# Shaping a nanobody against RNA polymerase subunit Rpo6

The surface covered by this nanobody combines helix and loop, with charged side chains beside hydrophobic ones and exposed backbone. It belongs to Rpo6, a subunit of the DNA-directed RNA polymerase of Thermoprotei. All structures and outcomes here are computed rather than measured, so every statement about binding is a prediction.

Target sequence: MAPIYKLRSKKLTRYEYARAVAARALQLALGAPPLIDIEELGLRDPVEIAREEVRRGVVPIIIRRRYASGEEELIPLSEAIIEQN

Starting nanobody: QVQLQESGGGLVQPGGSLRLSCAASGFSIRTYLMGWFRQAPGKEREFVAASNKYRGTTNYADSVKGRFTISTDNAKNTVYLQMNSLNSGDTAVYYCAASYKLNVPPALPEFYQYWGQGTQVTVSS

Backbone model:
């Protein structure tokens, strides 16, 4: 069970990634404290902080993915694989 | 460019000690999950130890608890594995690994994005 969903279903689409970043960036812009050491990482801008938080898997968000079959999958962001370009 | 370079492997007698080093470049080890894995001939790669500064935790495989200690030197950007009371079951190629994922199970190699070339440790009488 666990190895299969780790290999295939945990890779975020660009859409899922963008939505997670946007949601977190809004929280930061409204005053939520960062979840990473922004001084060590040299980050100030809420969108840049959000991207790094999402990439590092520290944002407590669950991605809900619906397949054409009607099945749904719940992916903890902490375990999600972020495609790198 | 991220690089990991292991060193310190060699031939050692049973009961002996050895310290492995993993010099990192291209990132700060204090912002990454750092791990050690090993692979003996004909066996699968197995978890040895990890250090997660974000969580403030260290983790060890049961087979090495009490004998191995992972540590870091942030000024040198280097991770160490102190190996004591070595036995023949510790003979393997040891790999250093790094992950930008800070909230994942540290024993699962699929969460590590960067890997060193490995250093051979051989325990023989």
């Amino acid at each position: 069970m666990a190895p299969i969903y780790k290999l295939r279903s945990k890779k975020l689409t660009r859409y899922e990634y963008a939505r997670a970043v946007a949601a977190r960036a809004l929280q930061l812009a409204l005053g939520a404290p960062p979840l990473i050491d922004i001084e060590e990482l040299g980050l100030r801008d809420p969108v840049e902080i959000a991207r790094e938080e999402v990439r590092r898997g520290v944002v407590p968000i669950i991605i809900r993915r619906r397949y054409a079959s009607g099945e749904e999958e719940l992916i903890p962001l902490s375990e999600a694989i972020i495609e790198q370009n | 460019q991220v690089q990991l370079q292991e060193s310190g492997g060699g031939l050692v007698q049973p009961g002996g000690s050895l310290r492995l080093s993993c010099a990192a470049s291209g990132f700060s080890i204090r912002t990454y999950l750092m791990g050690w894995f090993r692979q003996a001939p004909g066996k699968e790669r197995e978890f040895v130890a990890a250090s997660n500064k974000y969580r403030g935790t260290t983790n060890y495989a049961d087979s090495v608890k009490g004998r191995f200690t992972i540590s870091t030197d942030n000024a040198k950007n280097t991770v160490y594995l102190q190996m004591n009371s070595l036995n023949s079951g510790d003979t393997a190629v040891y790999y250093c690994a790094a992950s930008y994922k800070l909230n994942v199970p540290p024993a699962l190699p699929e969460f590590y994005q960067y890997w060193g070339q490995g250093t051979q440790v051989t325990v023989s009488s």

Numbering runs sequentially along each chain, without an antibody scheme. In the binder's CDR1, R30 forms a salt bridge with target E40, T31 rests against E40 and L41 and makes a backbone hydrogen bond to R56, and Y32 hydrogen-bonds to R55. Y54 in CDR2 lies against target V58. In CDR3, Y100 leans on target R55, K101 bonds to the backbone of R55 and A80, and L102 covers R56 and V58 while pairing backbones with R56.

Each variant is built on, and compared with, the best design so far, called the template. Replacements are always in the binder, and their contact partners are in the target.

## K101Y

K101Y is predicted to reduce binding. The lysine donates hydrogen bonds to the backbone of R55 and A80, whereas the tyrosine variant finds no reliable pose. A rigid ring may be a poor substitute for that flexible donor.

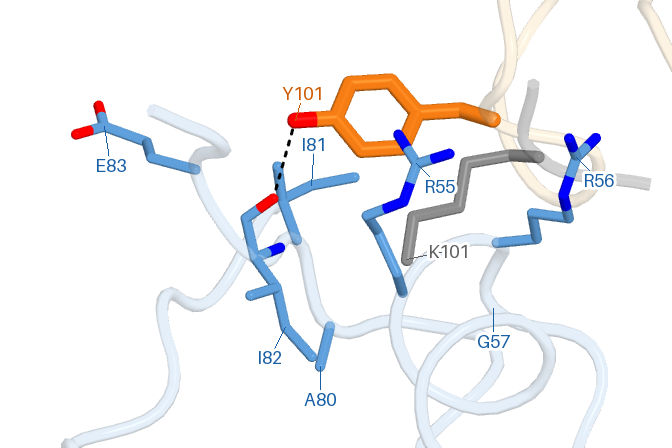
K101Y near target R55 and A80, with the old side chain gray, the new one orange and target residues blue. The close-ups each come from a single predicted structure, whose polar contacts are dashed; the description keeps to bonds found in a majority of the models.

## P105D, P106S and L108P

With P105D, P106S and L108P installed, the binder is expected to be about equivalent. None of these CDR3 positions holds a steady contact before or after. The pose shifts, bringing binder N103 to G57 and binder F111 to I81, without net benefit.

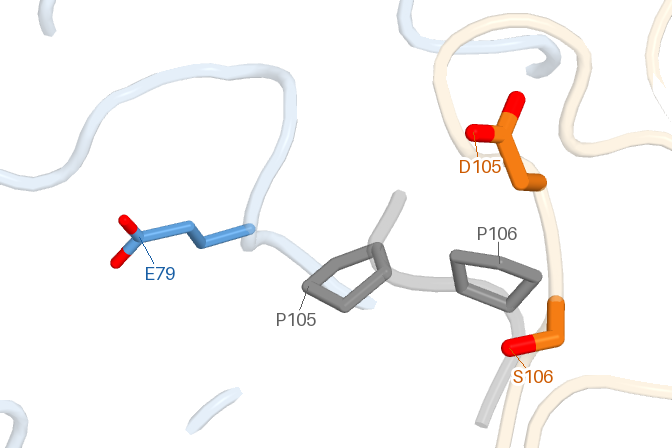
P105D and P106S near target E79.

## T31L, Y54V and K101Y

For the T31L, Y54V and K101Y variant, predicted affinity declines. L31 keeps the threonine's contacts, but the small V54 hardly reaches V58. In a shifted pose, Y101 trades the lysine's bonds for one to the I82 backbone and lies against I81, I82 and Q84. Contacts gained elsewhere evidently do not compensate.

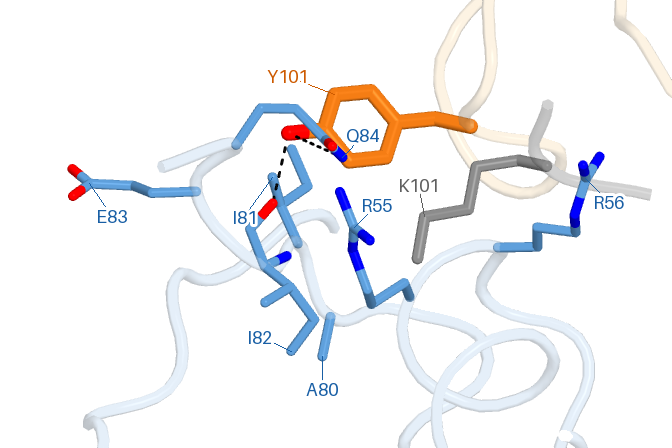
K101Y beside target I81, I82 and Q84.

## T31G, Y32H and Y100K

Together, T31G, Y32H and Y100K are predicted to reduce binding sharply, and the model cannot place the variant with confidence. Glycine removes the side chain that meets E40 and L41, while both tyrosines at R55 are lost. Lysine beside that arginine may add repulsion.

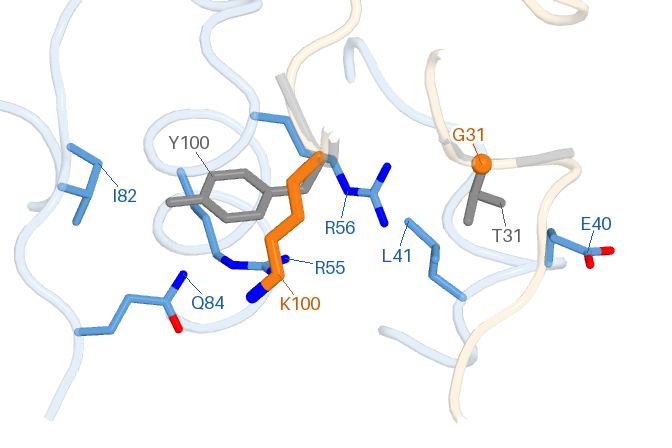
T31G and Y100K laid onto the template's pose, near target E40, L41 and R55.

## Y54W

With Y54W installed, the binder is predicted to be superior. Tryptophan keeps the contact with V58 and adds a hydrogen bond to the L35 backbone, plausibly because indole offers both a broad hydrophobic face and an NH donor. Binder S28 also meets E40, and binder R30 gains a salt bridge with D37. This variant becomes the template.

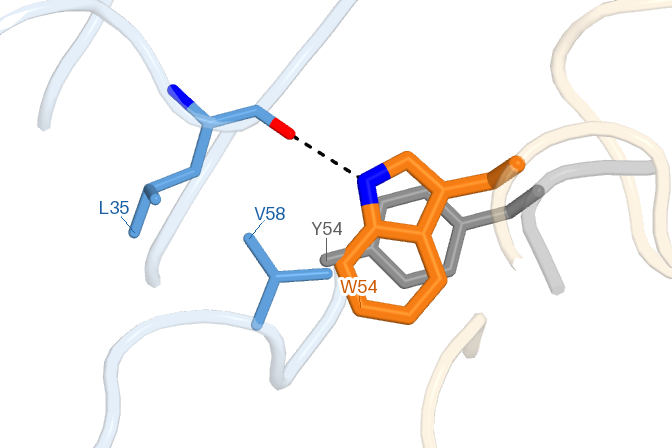
Y54W with target L35 and V58.

## K101Q and F111Y

For K101Q with F111Y, computed affinity holds roughly steady. Glutamine keeps the A80 backbone bond and exchanges the one at R55 for I82. Where F111 only grazes E79, tyrosine bonds to its backbone and rests against E79 and I81. Binder Y100 gains a bond to the I82 backbone, but the recent S28 contact and D37 bridge disappear, perhaps offsetting these gains. The pair is not kept.

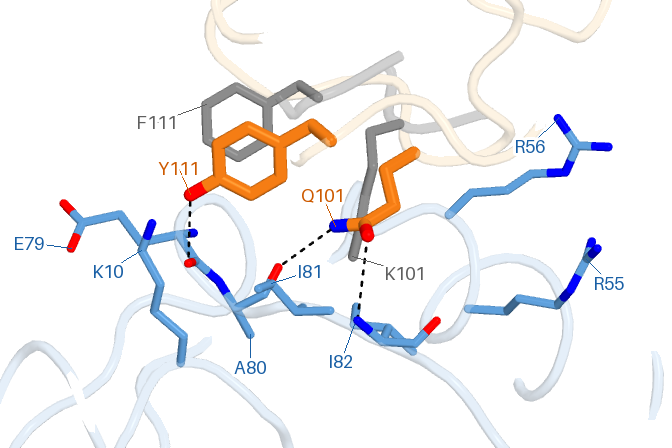
K101Q and F111Y along target E79, A80, I81 and I82.

## Y32D and K101T

The prediction for Y32D with K101T is a large loss of binding, with no dependable pose. Y32 only brushes R55 and R56 in this template, while K101 bonds to the backbone of R55 and A80. Threonine may be too short to do likewise, and an acid near the arginines brings no rescue.

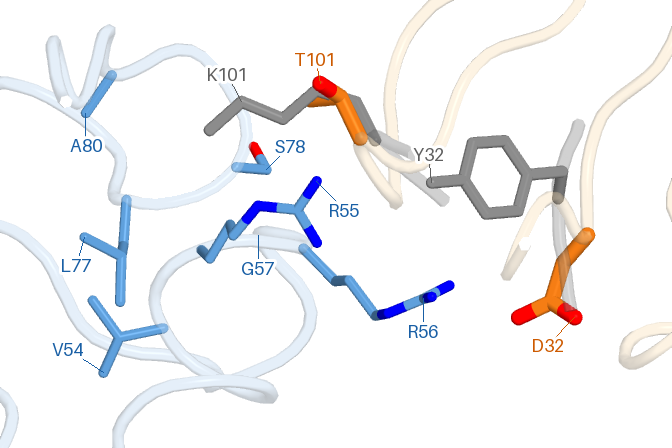
Y32D and K101T laid onto the template's pose, near target R55, R56 and A80.

## Y100H, K101Q and F111Y

With Y100H, K101Q and F111Y installed, the modelled binder is superior. Q101 again bonds to the backbone of A80 and I82, and Y111 to that of E79. H100 keeps the tyrosine's contact with R55 and hydrogen-bonds to both R55 and the I82 backbone. Since the other two replacements are neutral as a pair, histidine appears to make the difference in this setting, perhaps because its compact ring can both donate and accept. All three enter the template.

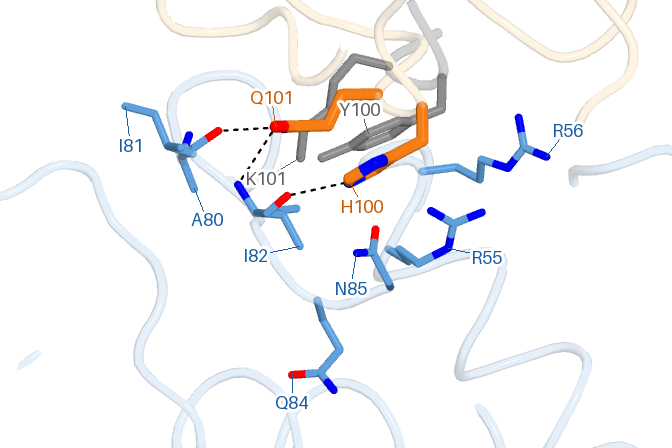
Y100H and K101Q near target R55, A80 and I82.

## R30Y and Y32Q

For the R30Y and Y32Q variant, predicted affinity declines steeply. Position 30 loses its salt bridge with E40, and Q32 only skims R56, against which the template's tyrosine now rests. Two CDR1 contacts weaken at once, so their shares cannot be separated here.

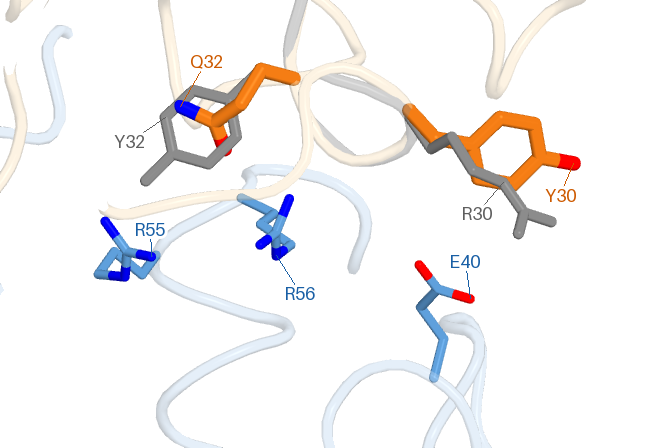
R30Y and Y32Q near target E40, R55 and R56.

## S28N, L102I and Y111H

Combining S28N, L102I and Y111H is predicted to reduce binding greatly, leaving the pose uncertain. S28 is marginal at E40, but L102 covers R56 and V58, and Y111 engages E79 and I81. Altered branching at 102 or a smaller ring at 111 could upset that fit.

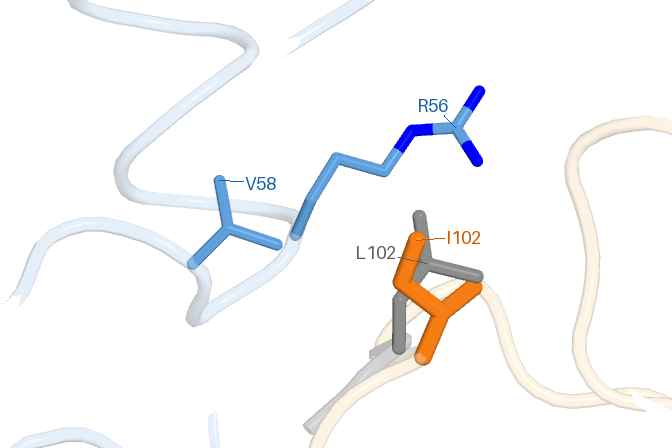
L102I laid onto the template's pose, beside target R56 and V58.

## S28L, L102W and Y114R

With S28L, L102W and Y114R installed, the binder is expected to be inferior. Positions 28 and 114 make little contact in either form. W102 keeps the leucine's contacts and also reaches I36, but binder T31 loses its hold on E40 and L41, and binder Y32 leaves R56. The bulky ring may be crowding CDR1.

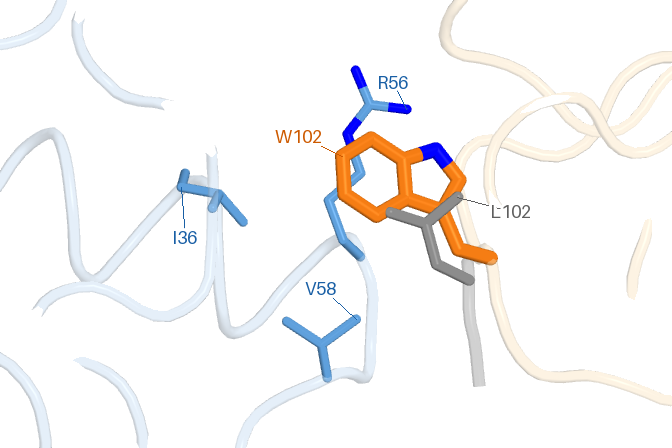
L102W among target I36, R56 and V58.

## N103Y

For N103Y, modelled affinity declines. The asparagine lies at the fringe of R56, G57 and S78, whereas tyrosine settles against V58. Binder W54 loses its L35 bond, and the T31 contact with E40 and Y32 contact with R56 also go. Despite new hydrogen bonds elsewhere, the added ring seems to cost more than it supplies.

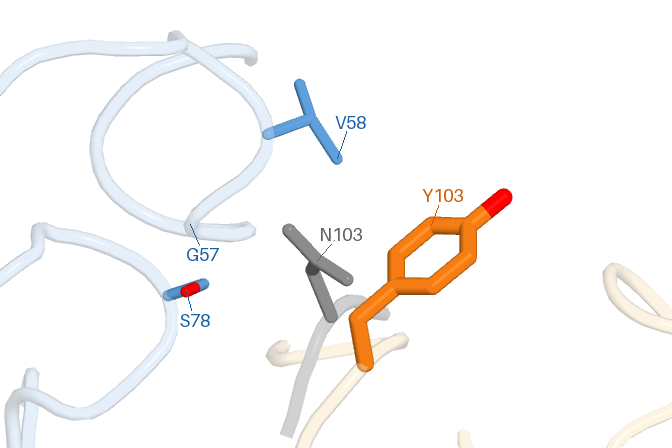
N103Y near target G57, V58 and S78.

## P105D and P109L

P105D with P109L is predicted to enhance binding. P105 just grazes S78, and neither new residue makes a steady contact, so the contacts do not explain the gain. Removing two prolines might let CDR3 settle differently. Both replacements join the template.

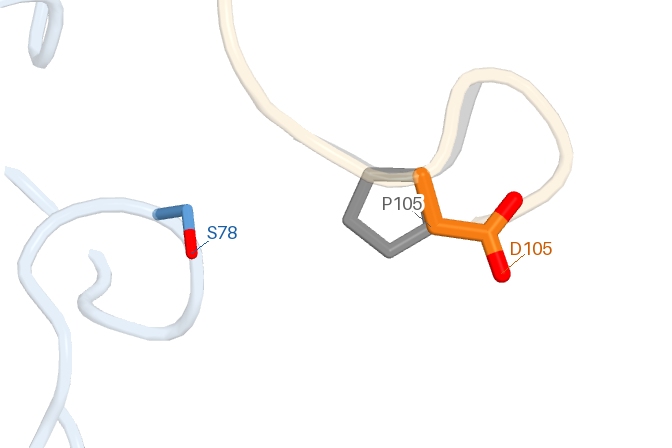
P105D near target S78.

## T31E, Y32T and L102A

With T31E, Y32T and L102A installed, the predicted binder is far inferior. E31 forms a salt bridge with R56 but sits close to the like charge of E40. T32 loses R56, and A102 keeps its backbone pairing without covering R56 or V58. Binder H100 also loses its R55 bond. Repulsion and lost packing are both plausible causes.

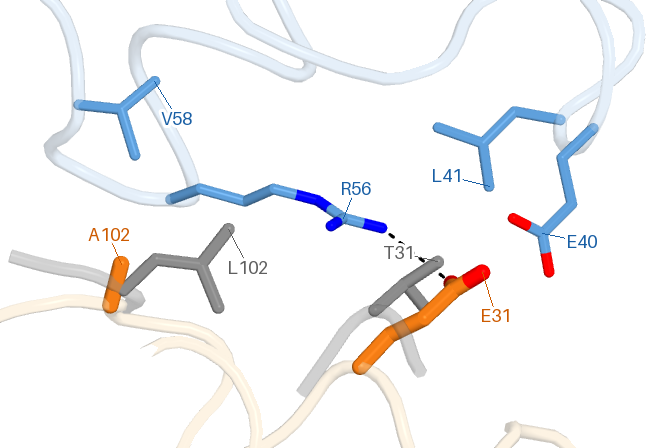
T31E and L102A near target E40, L41, R56 and V58.

## H100Y and L102E

For H100Y with L102E, computed affinity falls sharply. Tyrosine retains the I82 backbone bond but not the hydrogen bond to R55. Glutamate loses the backbone pairing with R56 and scarcely meets R56 or V58, and binder W54 also leaves V58. The site seems to need leucine's hydrophobic surface more than a counter-charge.

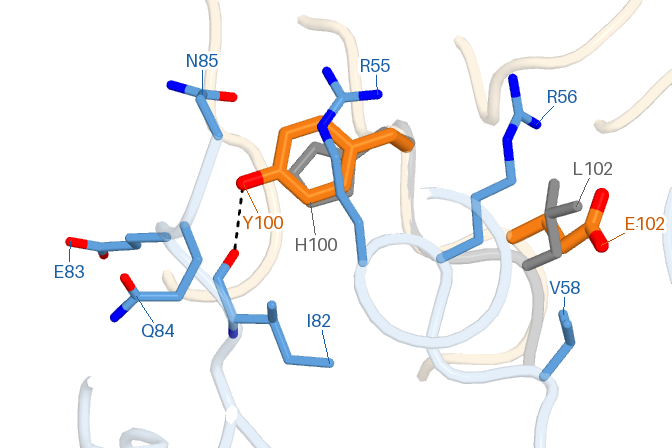
H100Y and L102E near target R55, R56, V58 and I82.

## Y32I, H100F and N103S

Y32I, H100F and N103S together are predicted to reduce binding greatly. I32 largely withdraws from R56. F100 lies against R55 and Q84 but, lacking polar ring atoms, forms neither of the histidine's hydrogen bonds. S103 gains a bond to the G57 backbone and contact with S78, apparently too little in return.

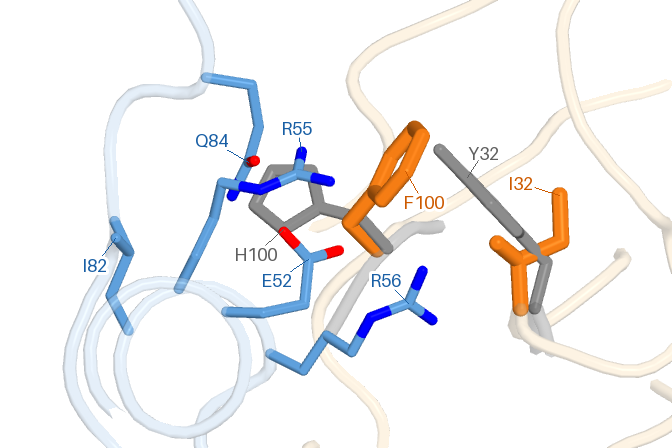
Y32I and H100F near target R55, R56, I82 and Q84.

## R30L

With R30L installed, the binder is expected to be about equivalent, and the template stays. Leucine gives up the E40 salt bridge and makes only glancing contact, so that bridge seems to contribute little. The earlier loss with R30Y and Y32Q therefore more likely reflects Q32, or the tyrosine itself at 30.

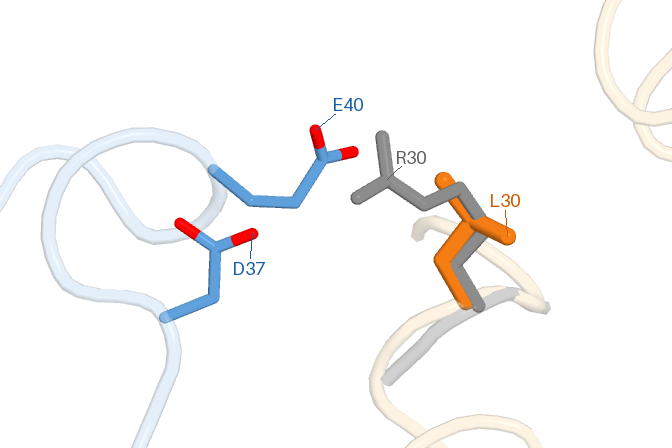
R30L near target D37 and E40.

## R30T, L102I and Y111F

For R30T, L102I and Y111F, predicted affinity declines steeply. T30 replaces the salt bridge with a hydrogen bond to E40. I102 keeps the backbone pairing and V58 contact but no longer covers R56, while F111 lacks the hydroxyl for the E79 backbone bond. Binder W54 moves from V58 to L41. Given the tolerance of R30L, the CDR3 replacements are the likelier causes.

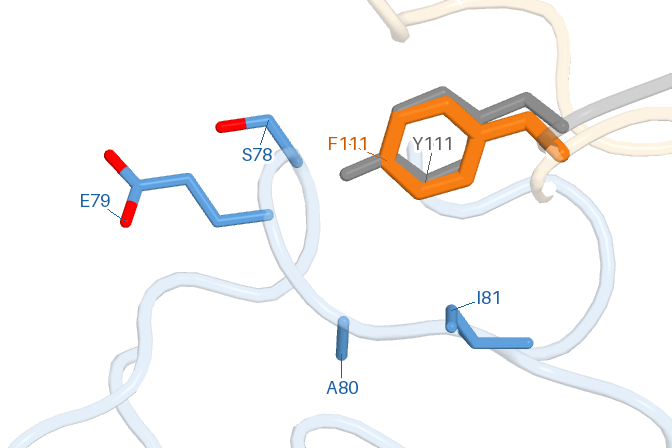
Y111F beside target E79 and I81.

## What the target wants from a binder

The best design carries Y54W, Y100H, K101Q, P105D, P109L and F111Y. It has a confidently modelled interface and is predicted to bind far better than the starting nanobody.

Final nanobody: QVQLQESGGGLVQPGGSLRLSCAASGFSIRTYLMGWFRQAPGKEREFVAASNKWRGTTNYADSVKGRFTISTDNAKNTVYLQMNSLNSGDTAVYYCAASHQLNVDPALLEYYQYWGQGTQVTVSS

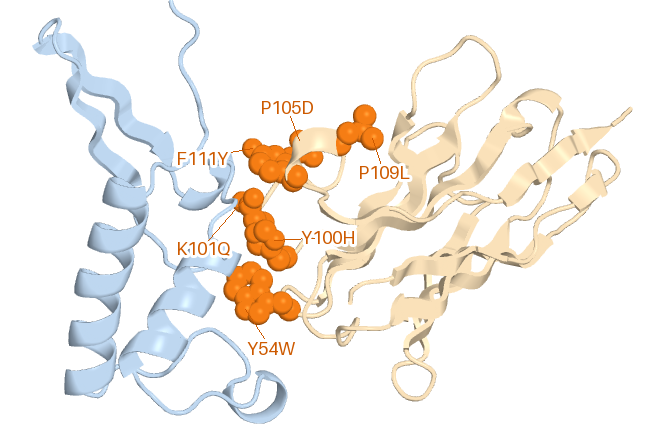
The final complex, with the target pale blue, the binder pale orange and side chains that differ from the start as orange spheres.

The predictions favor close cover of target R55, R56 and V58, flanked by hydrogen bonds to exposed backbone. Binder position 54 suits tryptophan, which spans V58 and the L35 backbone. Histidine at 100 links R55 to I82, supported by glutamine at 101 and tyrosine at 111 along target E79 to I82.

The predictions also favor retaining binder T31 against E40 and L41, Y32 against R56, and L102 over R56 and V58. Every variant altering one of these fares worse, although none alters it alone. The R30 salt bridge appears dispensable, and the benefit of D105 with L109 remains unexplained.

The computed results argue against tyrosine at 101 or 103 and, less directly, against an acid at 31 or 32, a nonpolar ring at 100, or a smaller, bulkier, differently branched or charged residue at 102.